An aspartate on a helix of cell division protein ZapB, from Bacteroidales, marks the site of interest: in the starting model, it takes both a salt bridge and a hydrogen bond from a 90-residue helical minibinder. All structures and binding effects here come from computation, not measurement.

The target sequence: MEMGDTPKSLLDALGAKIQLLMARCDALQKDKSQLRQRLDECEQTISVLKAQQEMLQIKYQRLKMAKALSGNDEDIKASKARLNKLVREIDKCISLLNE

The starting binder: DDISLEEALEKLSKKIKKYLKRRVREEISEEIERIKKKLVAIIKIIKMRLGGDDDSEIVKLLVKKQKKKLEKAEKKLKKRKKKEIKAIDS

Here is the predicted structure of the unmutated complex.
């Protein structure tokens, strides 16, 4: 009535179970790598938009300096406020799409 | 013939350690490559958008700052790799 409980038989059974666990870990790592790739694509999109925002800020400051020579500061403030609101609305939409 | 059992245990132990070390090396290497790809994309964007003649010094400073970040992150990951591999061998 002894069935497969020799030390070598038990070691072989353990080895088989470890091989199955290694295969499952490798499958999970593949899934993790795919999710990380999606995260990288989102971060790249954020980086592009951040660079565009910085460029628009610099151009706005240069335009503000030129408008100061013309003396029309109120129009510059109104334009900045509208632009900033639009940028925030776009950022919200992009964040929702990347989730 | 008890040597056969002890040899089988040692083979299994080596196989497990080899697998764990492979996993650590692959995971750290993937992380380093991810950081490198991100840095390359950022530098390219900086150069394309801010790299006019008037802004060339600003571009150089930003690129240098981002390269320092990469070097720090890569150093940390290599230290973590060595620590984790050493723990597997212990």
């Amino acid at each position: 009535m002894e069935m497969g409980d020799t030390p070598k038989s038990l070691l072989d059974a353990l080895g088989a179970k470890i091989q199955l666990l290694m295969a499952r870990c490798d499958a999970l790592q593949k899934d993790k790598s795919q999710l990380r790739q999606r995260l990288d694509e989102c971060e790249q999109t954020i980086s592009v938009l951040k660079a565009q925002q910085e460029m628009l800020q610099i151009k706005y400051q240069r335009l503000k300096m030129a408008k100061a020579l013309s003396g029309n500061d109120e129009d510059i403030k109104a334009s900045k406020a509208r632009l900033n609101k639009l940028v925030r609305e776009i950022d919200k939409c992009i964040s929702l799409l990347n989730e | 013939d008890d040597i056969s059992l002890e040899e089988a245990l040692e083979k299994l132990s080596k196989k497990i350690k080899k697998y764990l070390k492979r996993r650590v090396r692959e995971e750290i290497s993937e992380e380093i490559e991810r950081i490198k790809k991100k840095l390359v994309a950022i530098i390219k964007i900086i150069k394309m958008r801010l790299g006019g003649d008037d802004d060339s010094e600003i571009v150089k400073l930003l690129v240098k700052k981002q390269k320092k970040k990469l070097e720090k992150a890569e150093k940390k990951l290599k230290k973590r790799k060595k620590k984790e591999i050493k723990a597997i061998d212990s």

The binder's first helix runs along the target. Binder L5, L9, L12 and I16 cover a hydrophobic strip from target P7 to I18, binder Y19 and R22 meet that aspartate, D26, and binder I45 rests on target V48. Each mutant is compared with the parent sequence, meaning the best design so far.

Assume Y19V, E30T and E31R are introduced. Is binding predicted to drop? Yes, it is, and the parent sequence stays. Binder Y19 lies against target M22 and hydrogen-bonds to D26, binder E30 grazes target Q29 and S33, and binder E31 pairs with target R36. The mutant cannot be placed reliably. Losing the tyrosine or setting arginine against arginine could each be responsible.

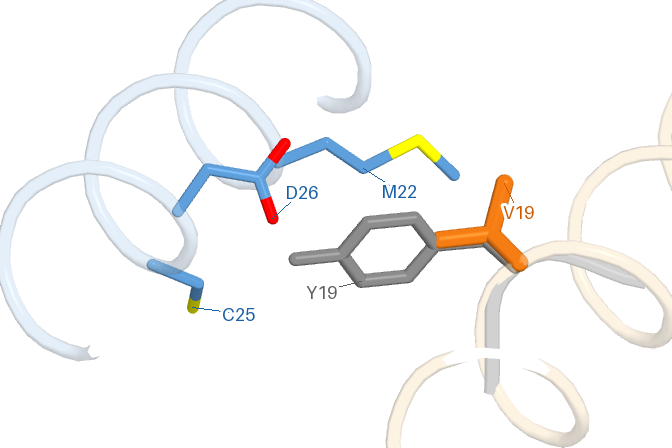
Y19V laid onto the parent's pose near target M22, C25 and D26, with the old side chain gray, the new one orange and target residues blue. Throughout, dashed lines are the polar contacts of just the one model drawn; the description keeps to bonds found in a majority of the models.

Which direction does binding move with L5K, R23E and R34K? Downward, by prediction, so these are left behind. In the parent, binder L5 covers target P7, binder R23 hydrogen-bonds to target Q29, and binder R34 forms a salt bridge with target D40. No dependable model of the mutant emerges, but a charge on the hydrophobic strip and a new acid near target D26 are plausible costs.

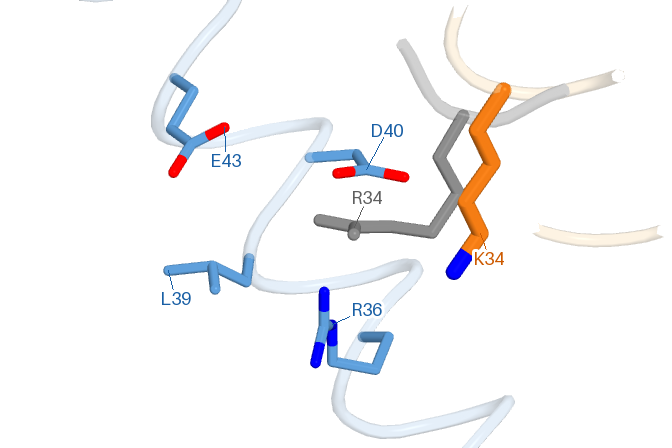
R34K laid onto the parent's pose, with target R36, D40 and E43.

Do L5I, L12E and I45L make the binder–target association less stable? Yes, the computed association weakens, and the parent sequence stands. The original side chains contact target P7, L14 with I18, and V48, respectively. The new contacts are uncertain. Glutamate on a hydrophobic surface is the likeliest culprit, although the two conservative mutations may contribute.

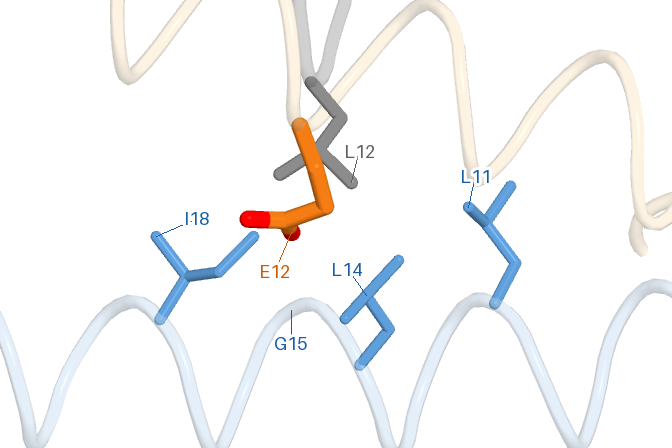
L12E overlaid on the parent's pose, beside target L11, L14 and I18.

Would you keep the A41T mutant or drop it? Keep it; predicted binding improves. Alanine hardly reaches target Q44, whereas threonine rests against it and hydrogen-bonds to it, as a hydroxyl and an amide readily do. The binder also shifts: its M48 gains target A51 and Q52, its L12 trades target L14 for G15, and its I45 leaves target V48. The benefit may come from both the bond and the shift.

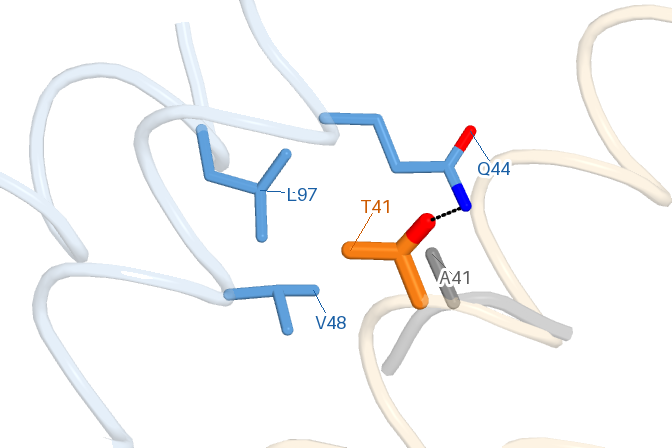
A41T near target Q44, V48 and L97, with the old binder laid onto the new pose.

What happens to binding if we go with K69Q? It is predicted to get much weaker, and the mutation is set aside. K69, on the binder's second helix, has no consistent contact with the target, and the mutant has no trustworthy placement. The contacts do not explain this loss.

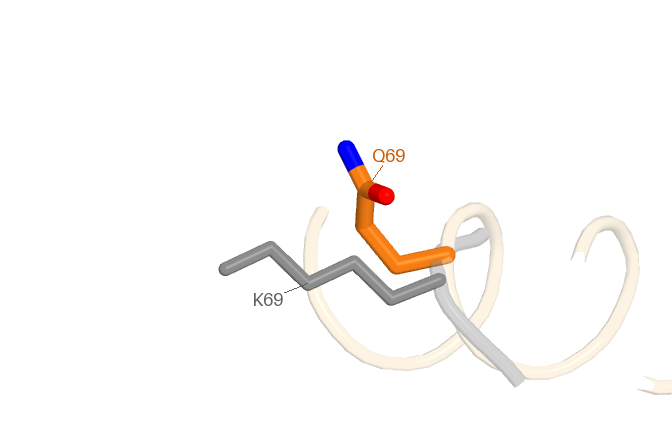
K69Q laid onto the parent's pose, with no target residue close enough to draw.

Should you expect L12Y to boost binding? No, expect a decline, so leucine stays. Binder L12 sits against target G15 and I18, and where the tyrosine would lie is unresolved. The larger ring may be hard to accommodate in this particular parent sequence.

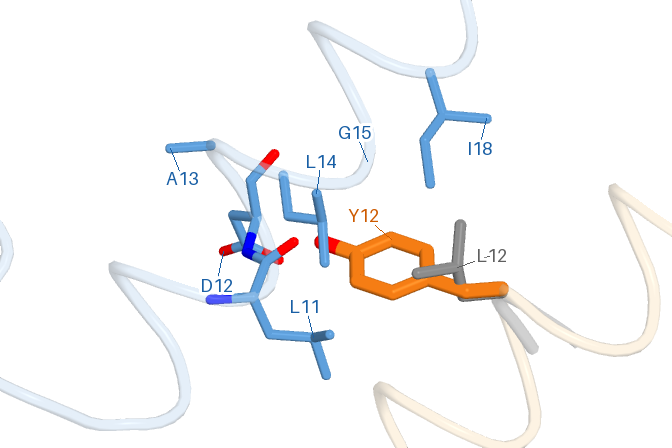
L12Y overlaid on the parent's pose, among target L11, L14, G15 and I18.

Assume Y19A, R22K and E30T are made together. Is binding predicted to drop? Yes, steeply, and none is kept. Binder Y19 hydrogen-bonds to target D26 and the backbone of M22, binder R22 pairs with the same aspartate, and binder E30 now bonds to target S33. The mutant finds no convincing fit. Disrupting the grip on D26 is a reasonable explanation, but both mutants lacking Y19 also carry E30T, so the blame cannot be assigned.

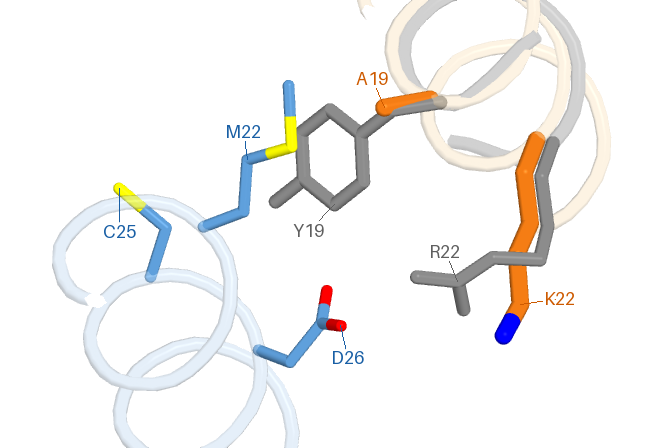
Y19A and R22K laid onto the parent's pose, facing target M22, C25 and D26.

Which way does binding move with A8Q, E27D and I35K? Upward in the prediction, making this the new parent sequence. Binder D27 hydrogen-bonds to target Q29, which the longer glutamate only brushed. Binder Q8 skims target K8 and D12 as well as L11, while position 35 has no lasting contact before or after. Binder L12 also regains target L14. The new bond may help, but no mutation is tested alone.

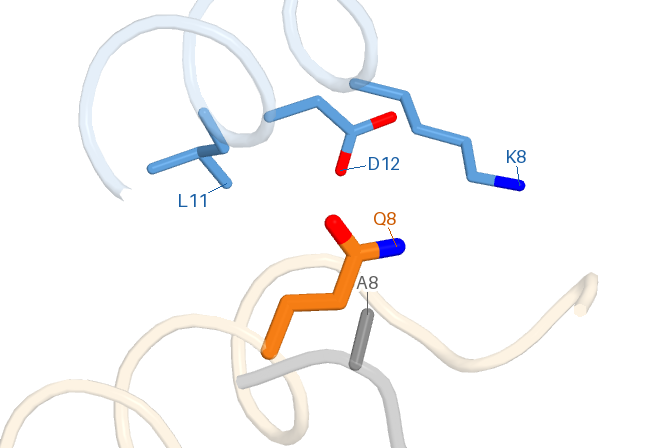
A8Q beside target K8, L11 and D12.

Does I45M make the association less stable? Yes, it is modelled as less stable, so isoleucine remains. Binder I45 contacts target S47 and A51, whereas methionine holds only S47. Binder M48 also loses target A51 and Q52, and binder D27 its bond to target Q29. A compact, branched side chain probably seats this stretch better than a long, flexible one.

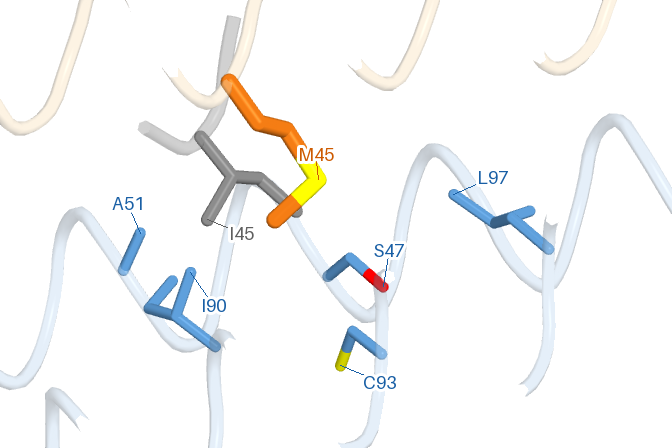
I45M among target S47, A51, I90, C93 and L97.

Would you keep a mutant carrying L12Y, K15M and R49V? Keep it; computed binding improves. Binder Y12 retains leucine's contacts with target L14, G15 and I18, adds L11, and hydrogen-bonds to that residue's backbone. Binder M15 settles on target M22, which lysine scarcely reached, though binder I16 loses it. Binder V49 exchanges arginine's salt bridge to target E54 for hydrophobic contact with L86. Since L12Y alone fared worse earlier, its value seems to depend on these companions or on the mutations adopted in between.

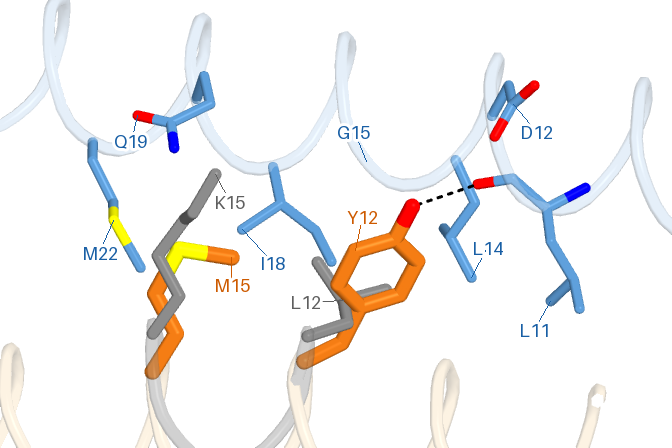
L12Y and K15M against target L11, L14, G15, I18 and M22.

What happens to binding with M48I, I58R and Q66A? It is predicted to improve, and all three carry forward. Binder position 48 keeps target Q52 and swaps M55 for A51. On the second helix, binder R58 reaches target V87, where isoleucine had no regular partner, and binder A66 fits against target I94, which glutamine only grazed. Binder K65 gains target I94 and a salt bridge to D91, and binder K44 meets target V48. The small alanine may let the second helix approach more closely, though its share is unknown.

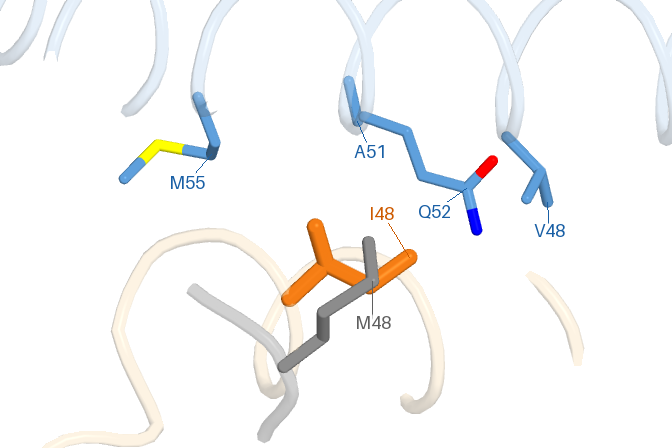
M48I near target V48, A51, Q52 and M55.

Should you expect a boost in binding from D27S? No, expect little change; the parent sequence stays. Serine gives up the hydrogen bond to target Q29. Binder R23 bonds to Q29 instead, leaving its salt bridge with target D26, and binder M15 gains target I18. These exchanges appear to cancel out.

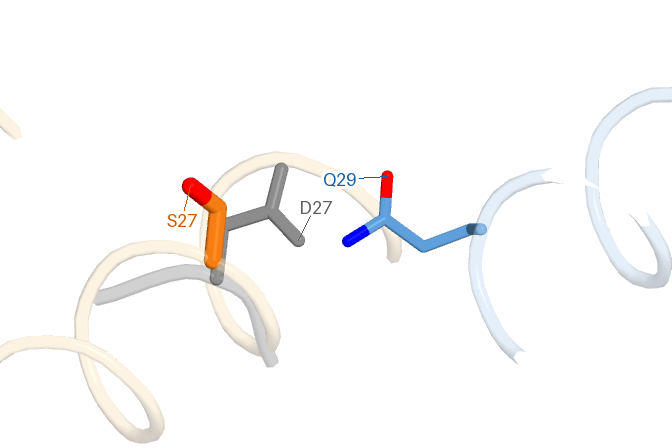
D27S beside target Q29.

Assume K35Q, K44M and K76W are introduced. Is binding predicted to drop? No, it is predicted to stay about level, and they are not adopted. Binder K35 by now hydrogen-bonds to the backbone of target L97 and E99, which glutamine merely skims. Binder M44 touches target V48 more lightly than lysine does, and binder W76 is as marginal at target N98 as the lysine it replaces. New contacts from binder K69 to target L97 and binder A73 to target N98 may compensate.

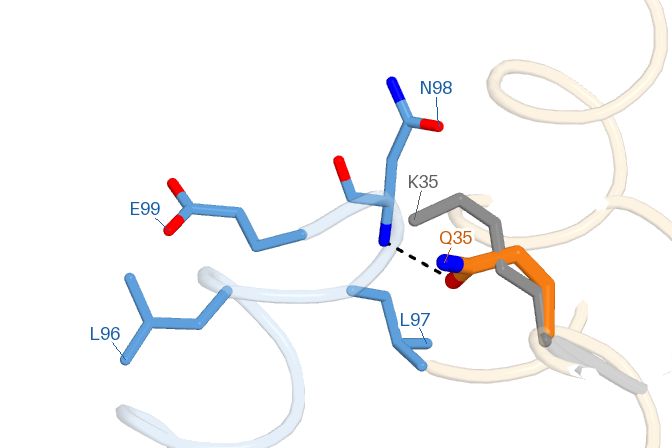
K35Q near target L96, L97, N98 and E99.

Which direction does binding move with K69Q in the present parent sequence? Upward, as computed, and the mutation is kept. Glutamine preserves lysine's contact with target I94 and adds a hydrogen bond to target N98, a natural pairing of amides. Binder A73 and K76 also close onto N98. The same mutation was very costly when position 69 had no steady partner, so it probably pays only once the second helix lies against the target.

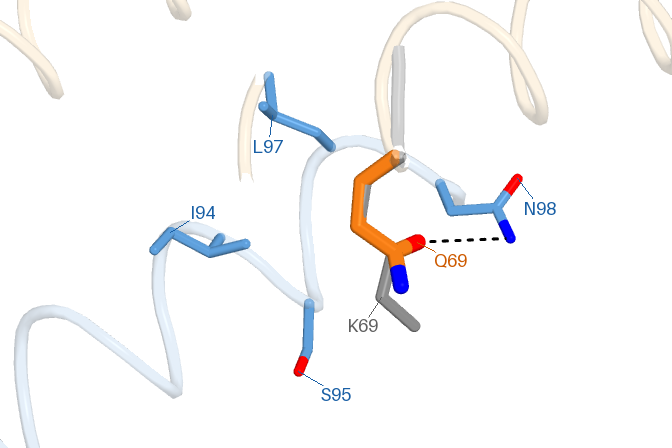
K69Q with target I94, L97 and N98.

Does K72Q make the association less stable? No, predicted stability is about the same, and lysine stays. Glutamine hydrogen-bonds to target N98, which lysine hardly reaches. Binder Q69 also settles against N98 and binder E31 pairs with target R36, but binder K76 loses its packing on N98. Another partner for an already engaged asparagine may add little.

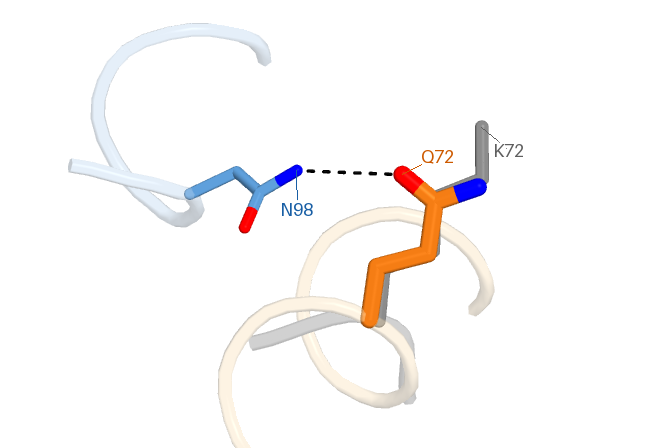
K72Q beside target N98.

Would you keep the K67R mutant or drop it? Either way; predicted binding hardly shifts, and the parent sequence is retained. Neither side chain holds on to the target, which likely explains the indifference. Elsewhere, binder E31 pairs with target R36 and binder K76 bonds to the backbone of target N98, while binder A73 loses its packing there.

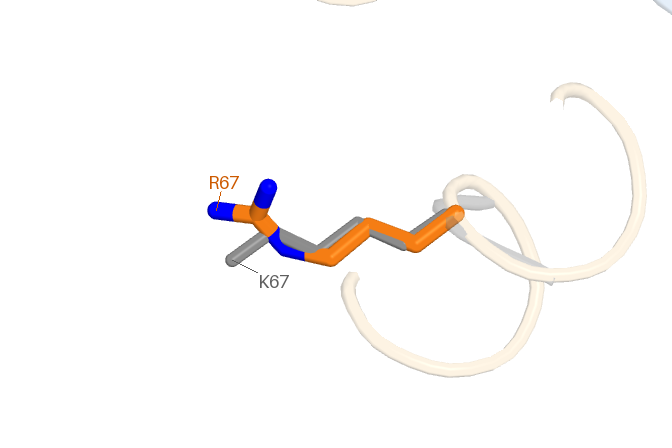
K67R, with no target residue near enough to draw.

The best design overall carries A8Q, L12Y, K15M, E27D, I35K, A41T, M48I, R49V, I58R, Q66A and K69Q. It is predicted to bind far better than the start, with a confidently modelled interface.

Its sequence: DDISLEEQLEKYSKMIKKYLKRRVREDISEEIERKKKKLVTIIKIIKIVLGGDDDSERVKLLVKKAKKQLEKAEKKLKKRKKKEIKAIDS

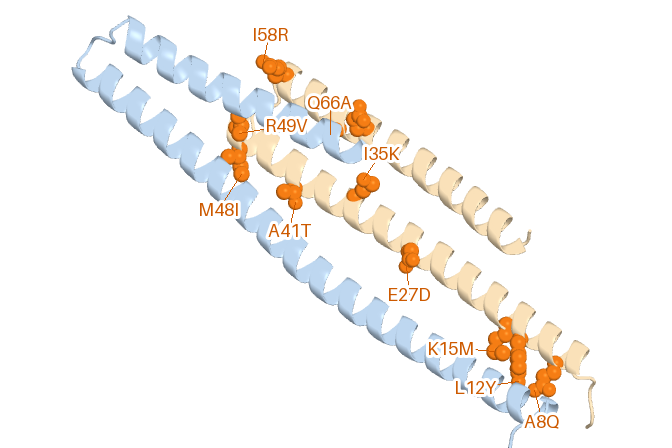
The final complex, with the target pale blue, the binder pale orange and side chains that differ from the start as orange spheres.

The predictions favor a binder that covers the target's strip from P7 to M22 with hydrophobic or aromatic side chains, here binder L5, L9, Y12, M15 and I16. In the polar middle, they favor binder Y19, R22 and R23 around target D26, and the small hydroxyl side chain of binder T41 at target Q44. Farther along, branched hydrophobic residues at binder positions 42, 45, 46, 48 and 49 suit target V48, A51, L86, I90 and I94. On the second helix, they favor a positive charge at binder 65 for target D91, a small residue at 66 for target I94, and an amide at 69 for target N98.

The predictions disfavor methionine at binder 45, along with combinations that charge the hydrophobic strip or remove binder Y19. Serine at binder 27, arginine at 67 and glutamine at 72 make little difference, while tyrosine at 12 and glutamine at 69 are favored only in a suitable surrounding sequence.